# Side-chain swaps in a minibinder against ribosome-recycling factor

The site on this ribosome-recycling factor from Spirochaetota poses a mixed chemical problem. Nonpolar side chains on its helices lie among lysines and acidic residues, while a neighboring strand and loop expose backbone groups. A binder has to cover the nonpolar surface while accommodating the charges and hydrogen-bonding groups around it.

Target sequence: MAYILDNIYQEAKKAMVKPIMVLEDEFKKIRGAKASPTMIENCKVEIDQKFVPLKNISSISTPDARTIIISPWENKTLSAIEKAILKENLNITPQNDGKVVKLILPQLTEETRKELVKTIKQKCEEAKVAIRNIRRDYLEKLKKLEKDGEISEDDSKEGELKIQEFTNKAIKKVDEMFKEKEKDIMTI

Starting 65-residue minibinder: DYDGETLPEAVARNLRQARELMESLKRAIEVLGKVSPYTSEGYLNAIRAKIKMAEFVLDMMKDNQ

This is the structural model for those sequences.
Amino acid sequence: MAYILDNIYQEAKKAMVKPIMVLEDEFKKIRGAKASPTMIENCKVEIDQKFVPLKNISSISTPDARTIIISPWENKTLSAIEKAILKENLNITPQNDGKVVKLILPQLTEETRKELVKTIKQKCEEAKVAIRNIRRDYLEKLKKLEKDGEISEDDSKEGELKIQEFTNKAIKKVDEMFKEKEKDIMTI
Amino acid sequence: DYDGETLPEAVARNLRQARELMESLKRAIEVLGKVSPYTSEGYLNAIRAKIKMAEFVLDMMKDNQ
Repeated sequence: MAYILDNIYQEAKKAMVKPIMVLEDEFKKIRGAKASPTMIENCKVEIDQKFVPLKNISSISTPDARTIIISPWENKTLSAIEKAILKENLNITPQNDGKVVKLILPQLTEETRKELVKTIKQKCEEAKVAIRNIRRDYLEKLKKLEKDGEISEDDSKEGELKIQEFTNKAIKKVDEMFKEKEKDIMTI
Repeated sequence: DYDGETLPEAVARNLRQARELMESLKRAIEVLGKVSPYTSEGYLNAIRAKIKMAEFVLDMMKDNQ
């Protein structure tokens, strides 16, 4: 009885974290006002007919707000890195000096910043919908367990409160992620 | 238990230790930002975001049932 609920709670928590991790991955692709390694660290680079993440073959630094420096572990990969960056459609021409690849980011216009905020808002709403669908699924699971006699009515009510608590935490996290990314985009 | 800790207690202790490590990392990152002109604000923000996500996961997974 007790660990039937514990299993439900652990499954619900794991399920609700997933849309938030997806949202984080989507936010990494969206440029903020300042240079960040997350813009390109998962860029796929072709090495020996295999694709590997850029972070696995290089050190990525951001010495200032508009500059990304990619220092490969091996100089021979510089050309492959340069080609991979060009394929990313970032509208940035990489500068290869034989030791590193340097990216100079243009400043975002106010209009582009507003468009990015609309995009992140939409992605946040999608994450919230996914979280609320998970809440619904687990509330239905609790009702079925109660109907089948696996848990008491009191256990079912306690479970509903717990599932709602997890949902509230997840929604709050999405709202926090939106506000931080919006600030990152809008701050000069 | 004679060893002084059950399995649920061990899990709770590990979660507390992970949270304490996260708080220490937050303080260290803020110090690094103050004393190192070499480290850009964009890089520090990326690290702060990773720490905040880890804190959220730890908080979500803590046993309070």

All structures and effects described here come from computational prediction, not measurement. Each mutant is built on and compared with the baseline, the best design up to that point. Swaps always refer to the binder.

## Mutant 1: Y43H, M61E, Q65F

Combining Y43H, M61E and Q65F has a negative predicted effect. In the starting binder's second helix, Tyr43 rests against target Pro37 and hydrogen-bonds through its backbone to target Thr62, while Met61 lies along target Lys13 and Lys14. Terminal Gln65 only grazes target Lys162. The mutant cannot be placed reliably on the target. A smaller ring at 43 or a charge at 61 could weaken nonpolar contact, but the causes cannot be separated.

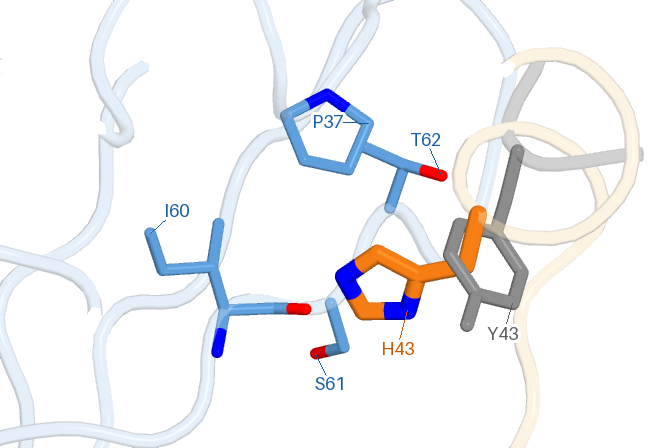
Y43H near target Pro37, Ile60, Ser61 and Thr62, with the old side chain gray, the new one orange and target residues blue. These views use one predicted model apiece and draw its polar contacts as dashes; the text goes by what most predictions agree on, which may be fewer bonds.

## Mutant 2: D1S

D1S is predicted to be neutral. Neither Asp nor Ser at the binder's N-terminus makes a lasting contact with the target, so removing this charge probably matters little. The starting design remains the baseline.

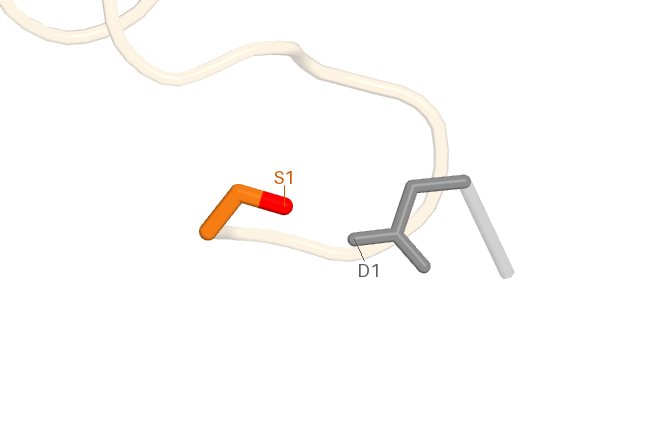
D1S, with the old binder laid onto the new pose and no target residue near enough to draw.

## Mutant 3: V57Q

With V57Q, predicted affinity increases greatly. Val57, in the second helix, only brushes target Val17, whereas the longer Gln rests against it. The binder also shifts: Tyr2, in its N-terminal loop, now contacts target Met21 and Asp25 and hydrogen-bonds to the latter. Binder Ser40 gives up its contact with the Thr62 side chain of the target, and binder Met60 leaves target Ala170. The gain may reflect this repositioning as much as the glutamine itself. This mutant becomes the baseline.

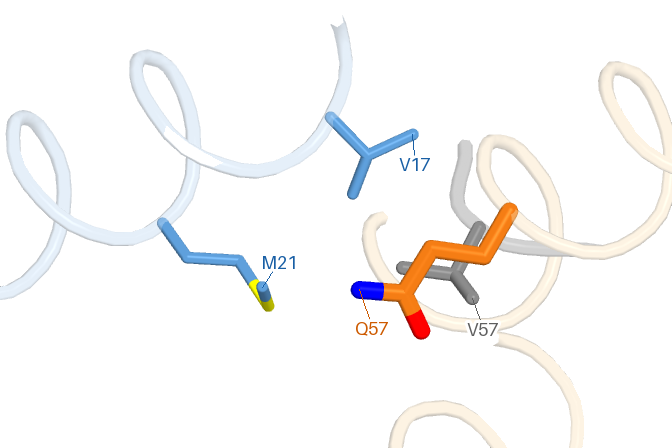
V57Q beside target Val17 and Met21.

## Mutant 4: F56N

The F56N mutant is predicted to bind far more weakly. Phe56 projects from the second helix onto target Val17, Ile20, Ala170 and Lys173, and with Asn the model finds no dependable binding position. A small polar amide is presumably a poor substitute for an aromatic ring on this largely nonpolar patch.

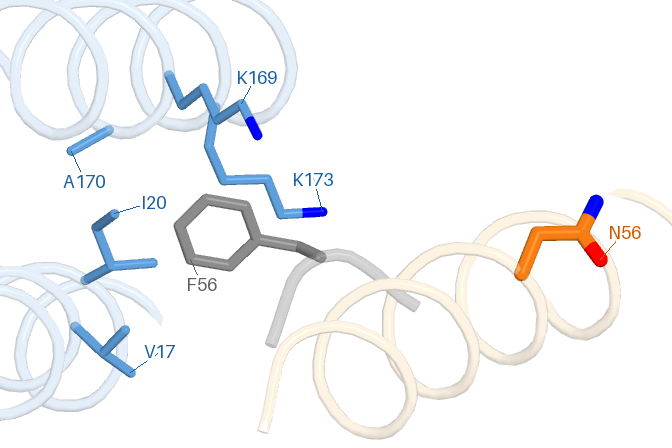
F56N laid onto the earlier design's pose, with target Val17, Ile20, Lys169, Ala170 and Lys173.

## Mutant 5: R27E, Y38M, D59K

Together, R27E, Y38M and D59K are predicted to be strongly deleterious. Arg27, in the first helix, contacts target Trp73 and hydrogen-bonds to the backbone of target Lys55. In the second helix, Tyr38 covers the target loop from Pro63 to Ala65, and Asp59 forms a salt bridge with target Lys169. The mutant's placement is uncertain. Lys59 would face a like charge, but the other charge reversal or the lost ring could also contribute.

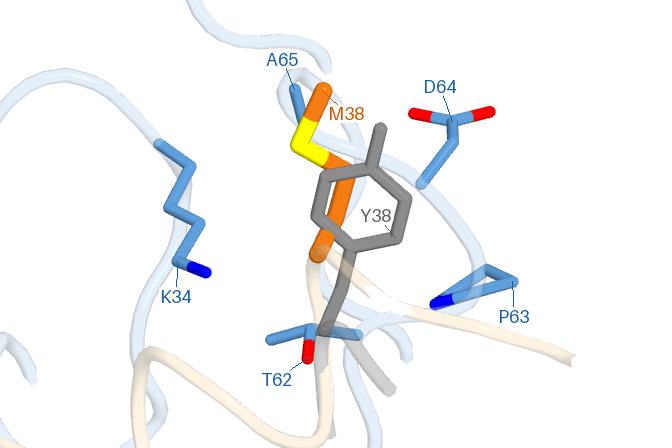
Y38M with target Lys34, Thr62, Pro63, Asp64 and Ala65.

## Mutant 6: D1S, R19K, A49E

Predicted affinity holds steady with D1S, R19K and A49E. These positions, at the N-terminus and in the first and second helices respectively, have no persistent target contact before or after, which may explain the tolerance. Binder Ala46 gains contact with target Thr38 without evident benefit.

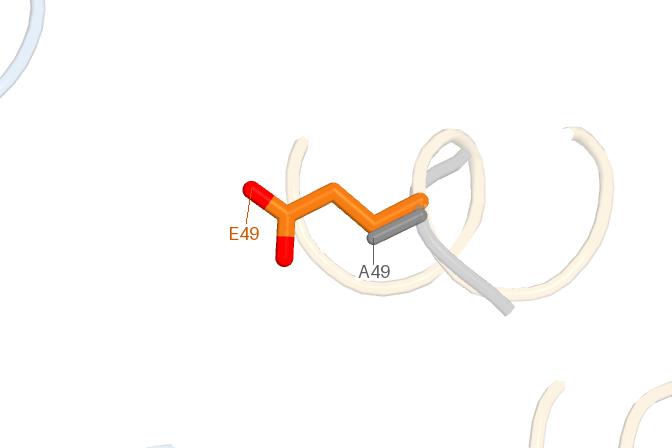
A49E, with no target residue within drawing range.

## Mutant 7: A49E

For A49E alone, the predicted effect is neutral. Ala49 stands clear of the target, while Glu comes near the similarly charged target Glu180. Elsewhere, binder Tyr38 and Thr39 add contacts with target Thr62, and binder Ala46 meets target Thr38. Any repulsion seems small or offset. The baseline is still mutant 3.

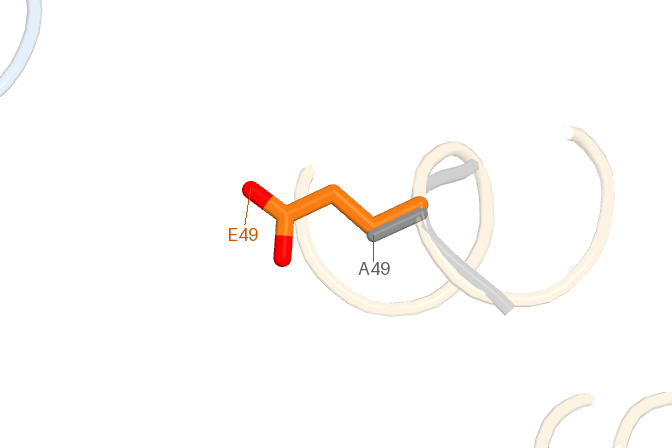
A49E as a single swap, with no target residue close enough to show.

## Mutant 8: D1S, A49E, K62E

The combination of D1S, A49E and K62E leaves predicted affinity about the same. Binder positions 1 and 49 stay off the target. In the C-terminal loop, Lys62 has no regular partner, and Glu only skims target Lys13 and Lys169. The charges are complementary, but no salt bridge forms. A new hydrogen bond from binder Thr39 to target Thr62 brings no clear gain.

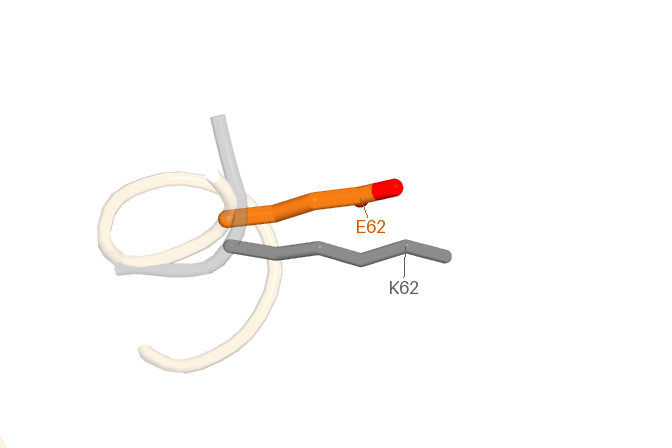
K62E, without any target residue near enough to draw.

## Mutant 9: M61H

Predicted affinity decreases sharply with M61H. Met61, at the end of the second helix, hydrogen-bonds through its backbone to target Lys13, and the His mutant has no well-defined bound position. Histidine could make the same backbone bond, so that contact does not explain the loss. A flexible, nonpolar side chain may suit this helix end better, which would also fit mutant 1, where it becomes Glu.

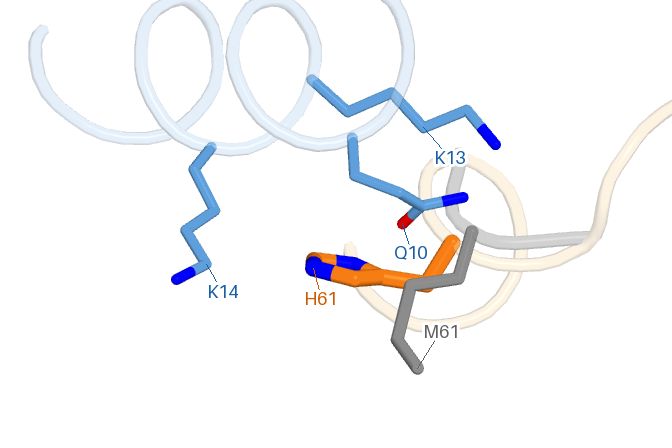
M61H near target Gln10, Lys13 and Lys14.

## Mutant 10: R13M, L21K, K50R

R13M, L21K and K50R together have a strongly negative predicted effect. In the first helix, Arg13 loses a slight contact with target Met21, and Leu21 loses slight contacts with target Thr38 and Glu41. Lys50, in the second helix, forms a salt bridge with target Glu24 despite nearby target Lys28; Arg keeps the charge but not the bridge. Binder Tyr2 also detaches from target Met21 and Asp25. These losses apparently outweigh new contacts at target Thr62 and Glu180, though no single swap can be blamed.

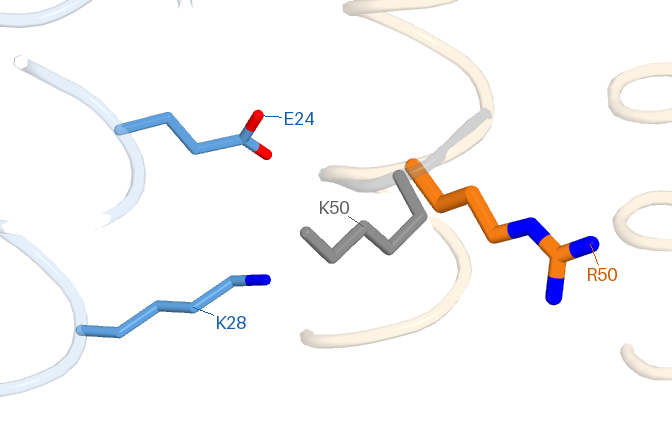
K50R with target Glu24 and Lys28.

## Mutant 11: K62E

On its own, K62E is predicted to be neutral. Neither side chain engages the target consistently, suggesting, as mutant 8 does, that charge at this loop position is unimportant.

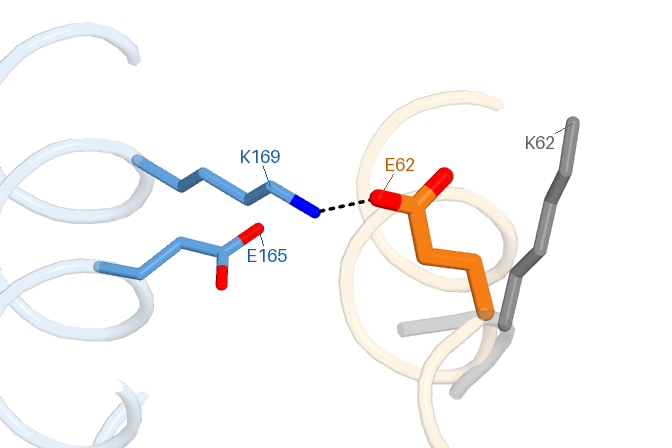
K62E near target Glu165 and Lys169.

## Mutant 12: E20D, E41A, F56L

A mutant carrying E20D, E41A and F56L is predicted to bind much more weakly. In the baseline, Glu20 of the first helix pairs with target Lys55, Glu41 of the second pairs with target Lys34, and Phe56 covers the patch around target Ile20. No reliable complex emerges after the swaps. Asp has less reach, Ala has no charge, and Leu covers less surface than Phe. The result fits a need for the ring but does not isolate it.

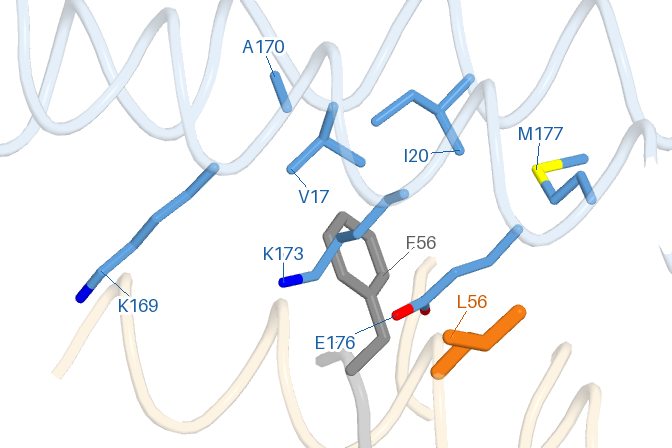
F56L among target Val17, Ile20, Lys169, Ala170, Lys173, Glu176 and Met177.

## Mutant 13: E20Q, L21S, S36A

With E20Q, L21S and S36A, predicted affinity decreases substantially. Gln20 reduces the salt bridge with target Lys55 to a hydrogen bond, and Ser21 retains only a light touch on target Glu41. Ser36, in the loop between the binder's helices, hydrogen-bonds to the backbone of target Thr62 and rests on target Pro63; Ala lacks the hydroxyl and merely grazes both. The weakened polar links are plausible causes, and new contacts with target Val22, Ser61 and Thr62 do not compensate.

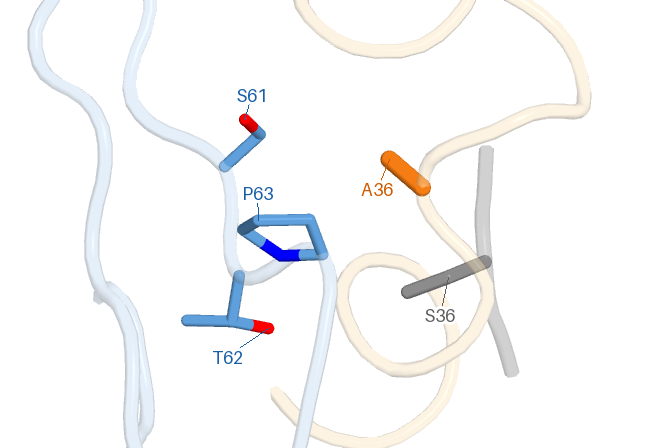
S36A beside target Ser61, Thr62 and Pro63.

## Mutant 14: Y2L, E41G, Q57D

The set Y2L, E41G and Q57D is predicted to be highly deleterious, and the binder's position becomes uncertain. Leu2 cannot make the tyrosine's hydrogen bond to target Asp25. Gly41 removes the partner of target Lys34 and may loosen the second helix, while Asp57 would put a charge beside nonpolar target Val17. Any of these could contribute.

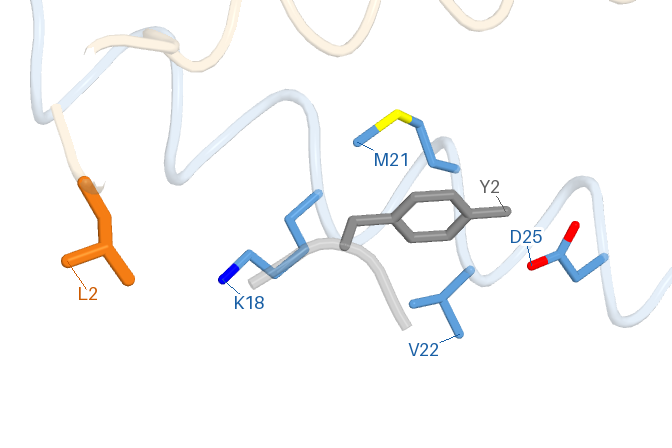
Y2L laid onto the earlier design's pose, with target Lys18, Met21, Val22 and Asp25.

## Mutant 15: S40V, A49E, Q57V

The predicted effect of S40V, A49E and Q57V is positive. Position 40, early in the second helix, has no sustained target contact as Ser or Val. Glu49 approaches target Glu180, and the restored Val57 again only brushes target Val17. Elsewhere, binder Tyr2 adds contact with target Val22, Met60 regains target Ala170, and Asp63 forms a salt bridge with target Lys13, while some contacts with target Trp73, Ala65 and Lys13 are lost.

The swapped residues' own contacts do not explain the gain. A49E is neutral alone, which hints at Val40 or the combination, but S40V is never tested separately. Gln57 is evidently dispensable in this setting. This mutant becomes the baseline.

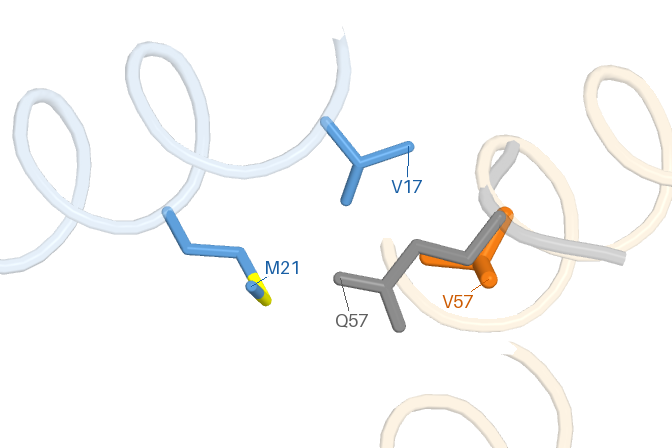
Q57V beside target Val17 and Met21.

## Mutant 16: Y2F, R13K, K52I

Predicted affinity decreases with Y2F, R13K and K52I. Lacking the hydroxyl, Phe2 loses the hydrogen bond to target Asp25 and moves from target Met21 and Val22 to Lys18. Lys13 of the binder grazes target Met21 as Arg does. In the second helix, Ile52 gives up the lysine's salt bridge with target Glu180 and only skims target Lys173. Binder Phe56 and Met60 also lose contact with target Val17 and Ala170, respectively. The lost polar links may share responsibility.

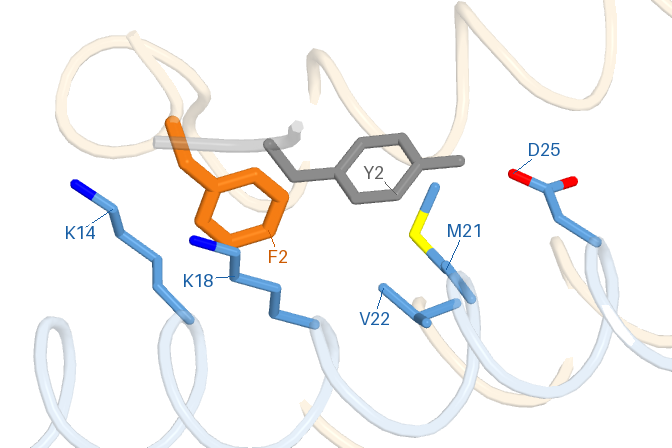
Y2F with target Lys14, Lys18, Met21, Val22 and Asp25.

## The final design

Mutant 15 is the best design overall. Because position 57 returns to Val, it differs from the start only by S40V and A49E, yet it is predicted to bind far more tightly, with a confidently modelled interface.

Final sequence: DYDGETLPEAVARNLRQARELMESLKRAIEVLGKVSPYTVEGYLNAIREKIKMAEFVLDMMKDNQ

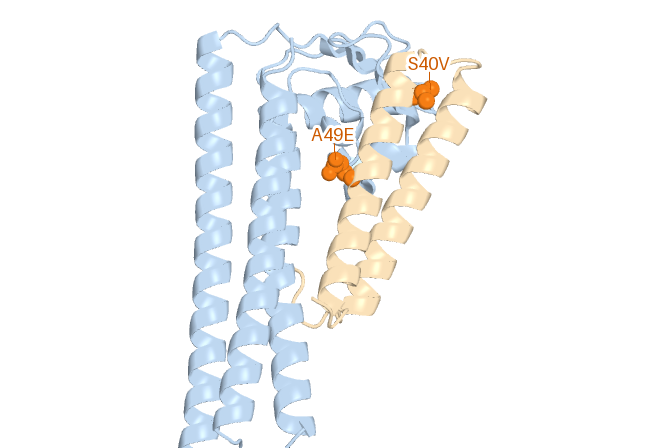
The final complex, with the target pale blue, the binder pale orange and side chains that differ from the start as orange spheres.

## What the target wants from a binder

The predictions favor large nonpolar side chains over target Val17, Ile20, Phe166 and Ala170, supplied by binder Met53, Phe56 and Met60. The clearest single-swap evidence supports keeping Phe56 rather than a small polar residue, and Met61 rather than His.

Around this patch, the models favor specific polar partners, although the evidence comes from combined swaps. Binder Tyr2 offers a ring to target Met21 and Val22 and a hydroxyl to Asp25. Binder Ser36, Tyr38 and Thr39 hydrogen-bond to the target loop at Thr62, with Tyr43 on target Pro37 and Arg27 on target Trp73. Acidic Glu20 and Asp59 meet target Lys55 and Lys169, while Lys50 and Lys52 meet target Glu24 and Glu180.

The predictions argue against stripping those hydroxyls or neutralizing or reversing the paired charges. They tolerate the swaps tried at binder positions 1, 19, 49 and 62, and favor either Gln57 or Val57 accompanied by Val40 and Glu49.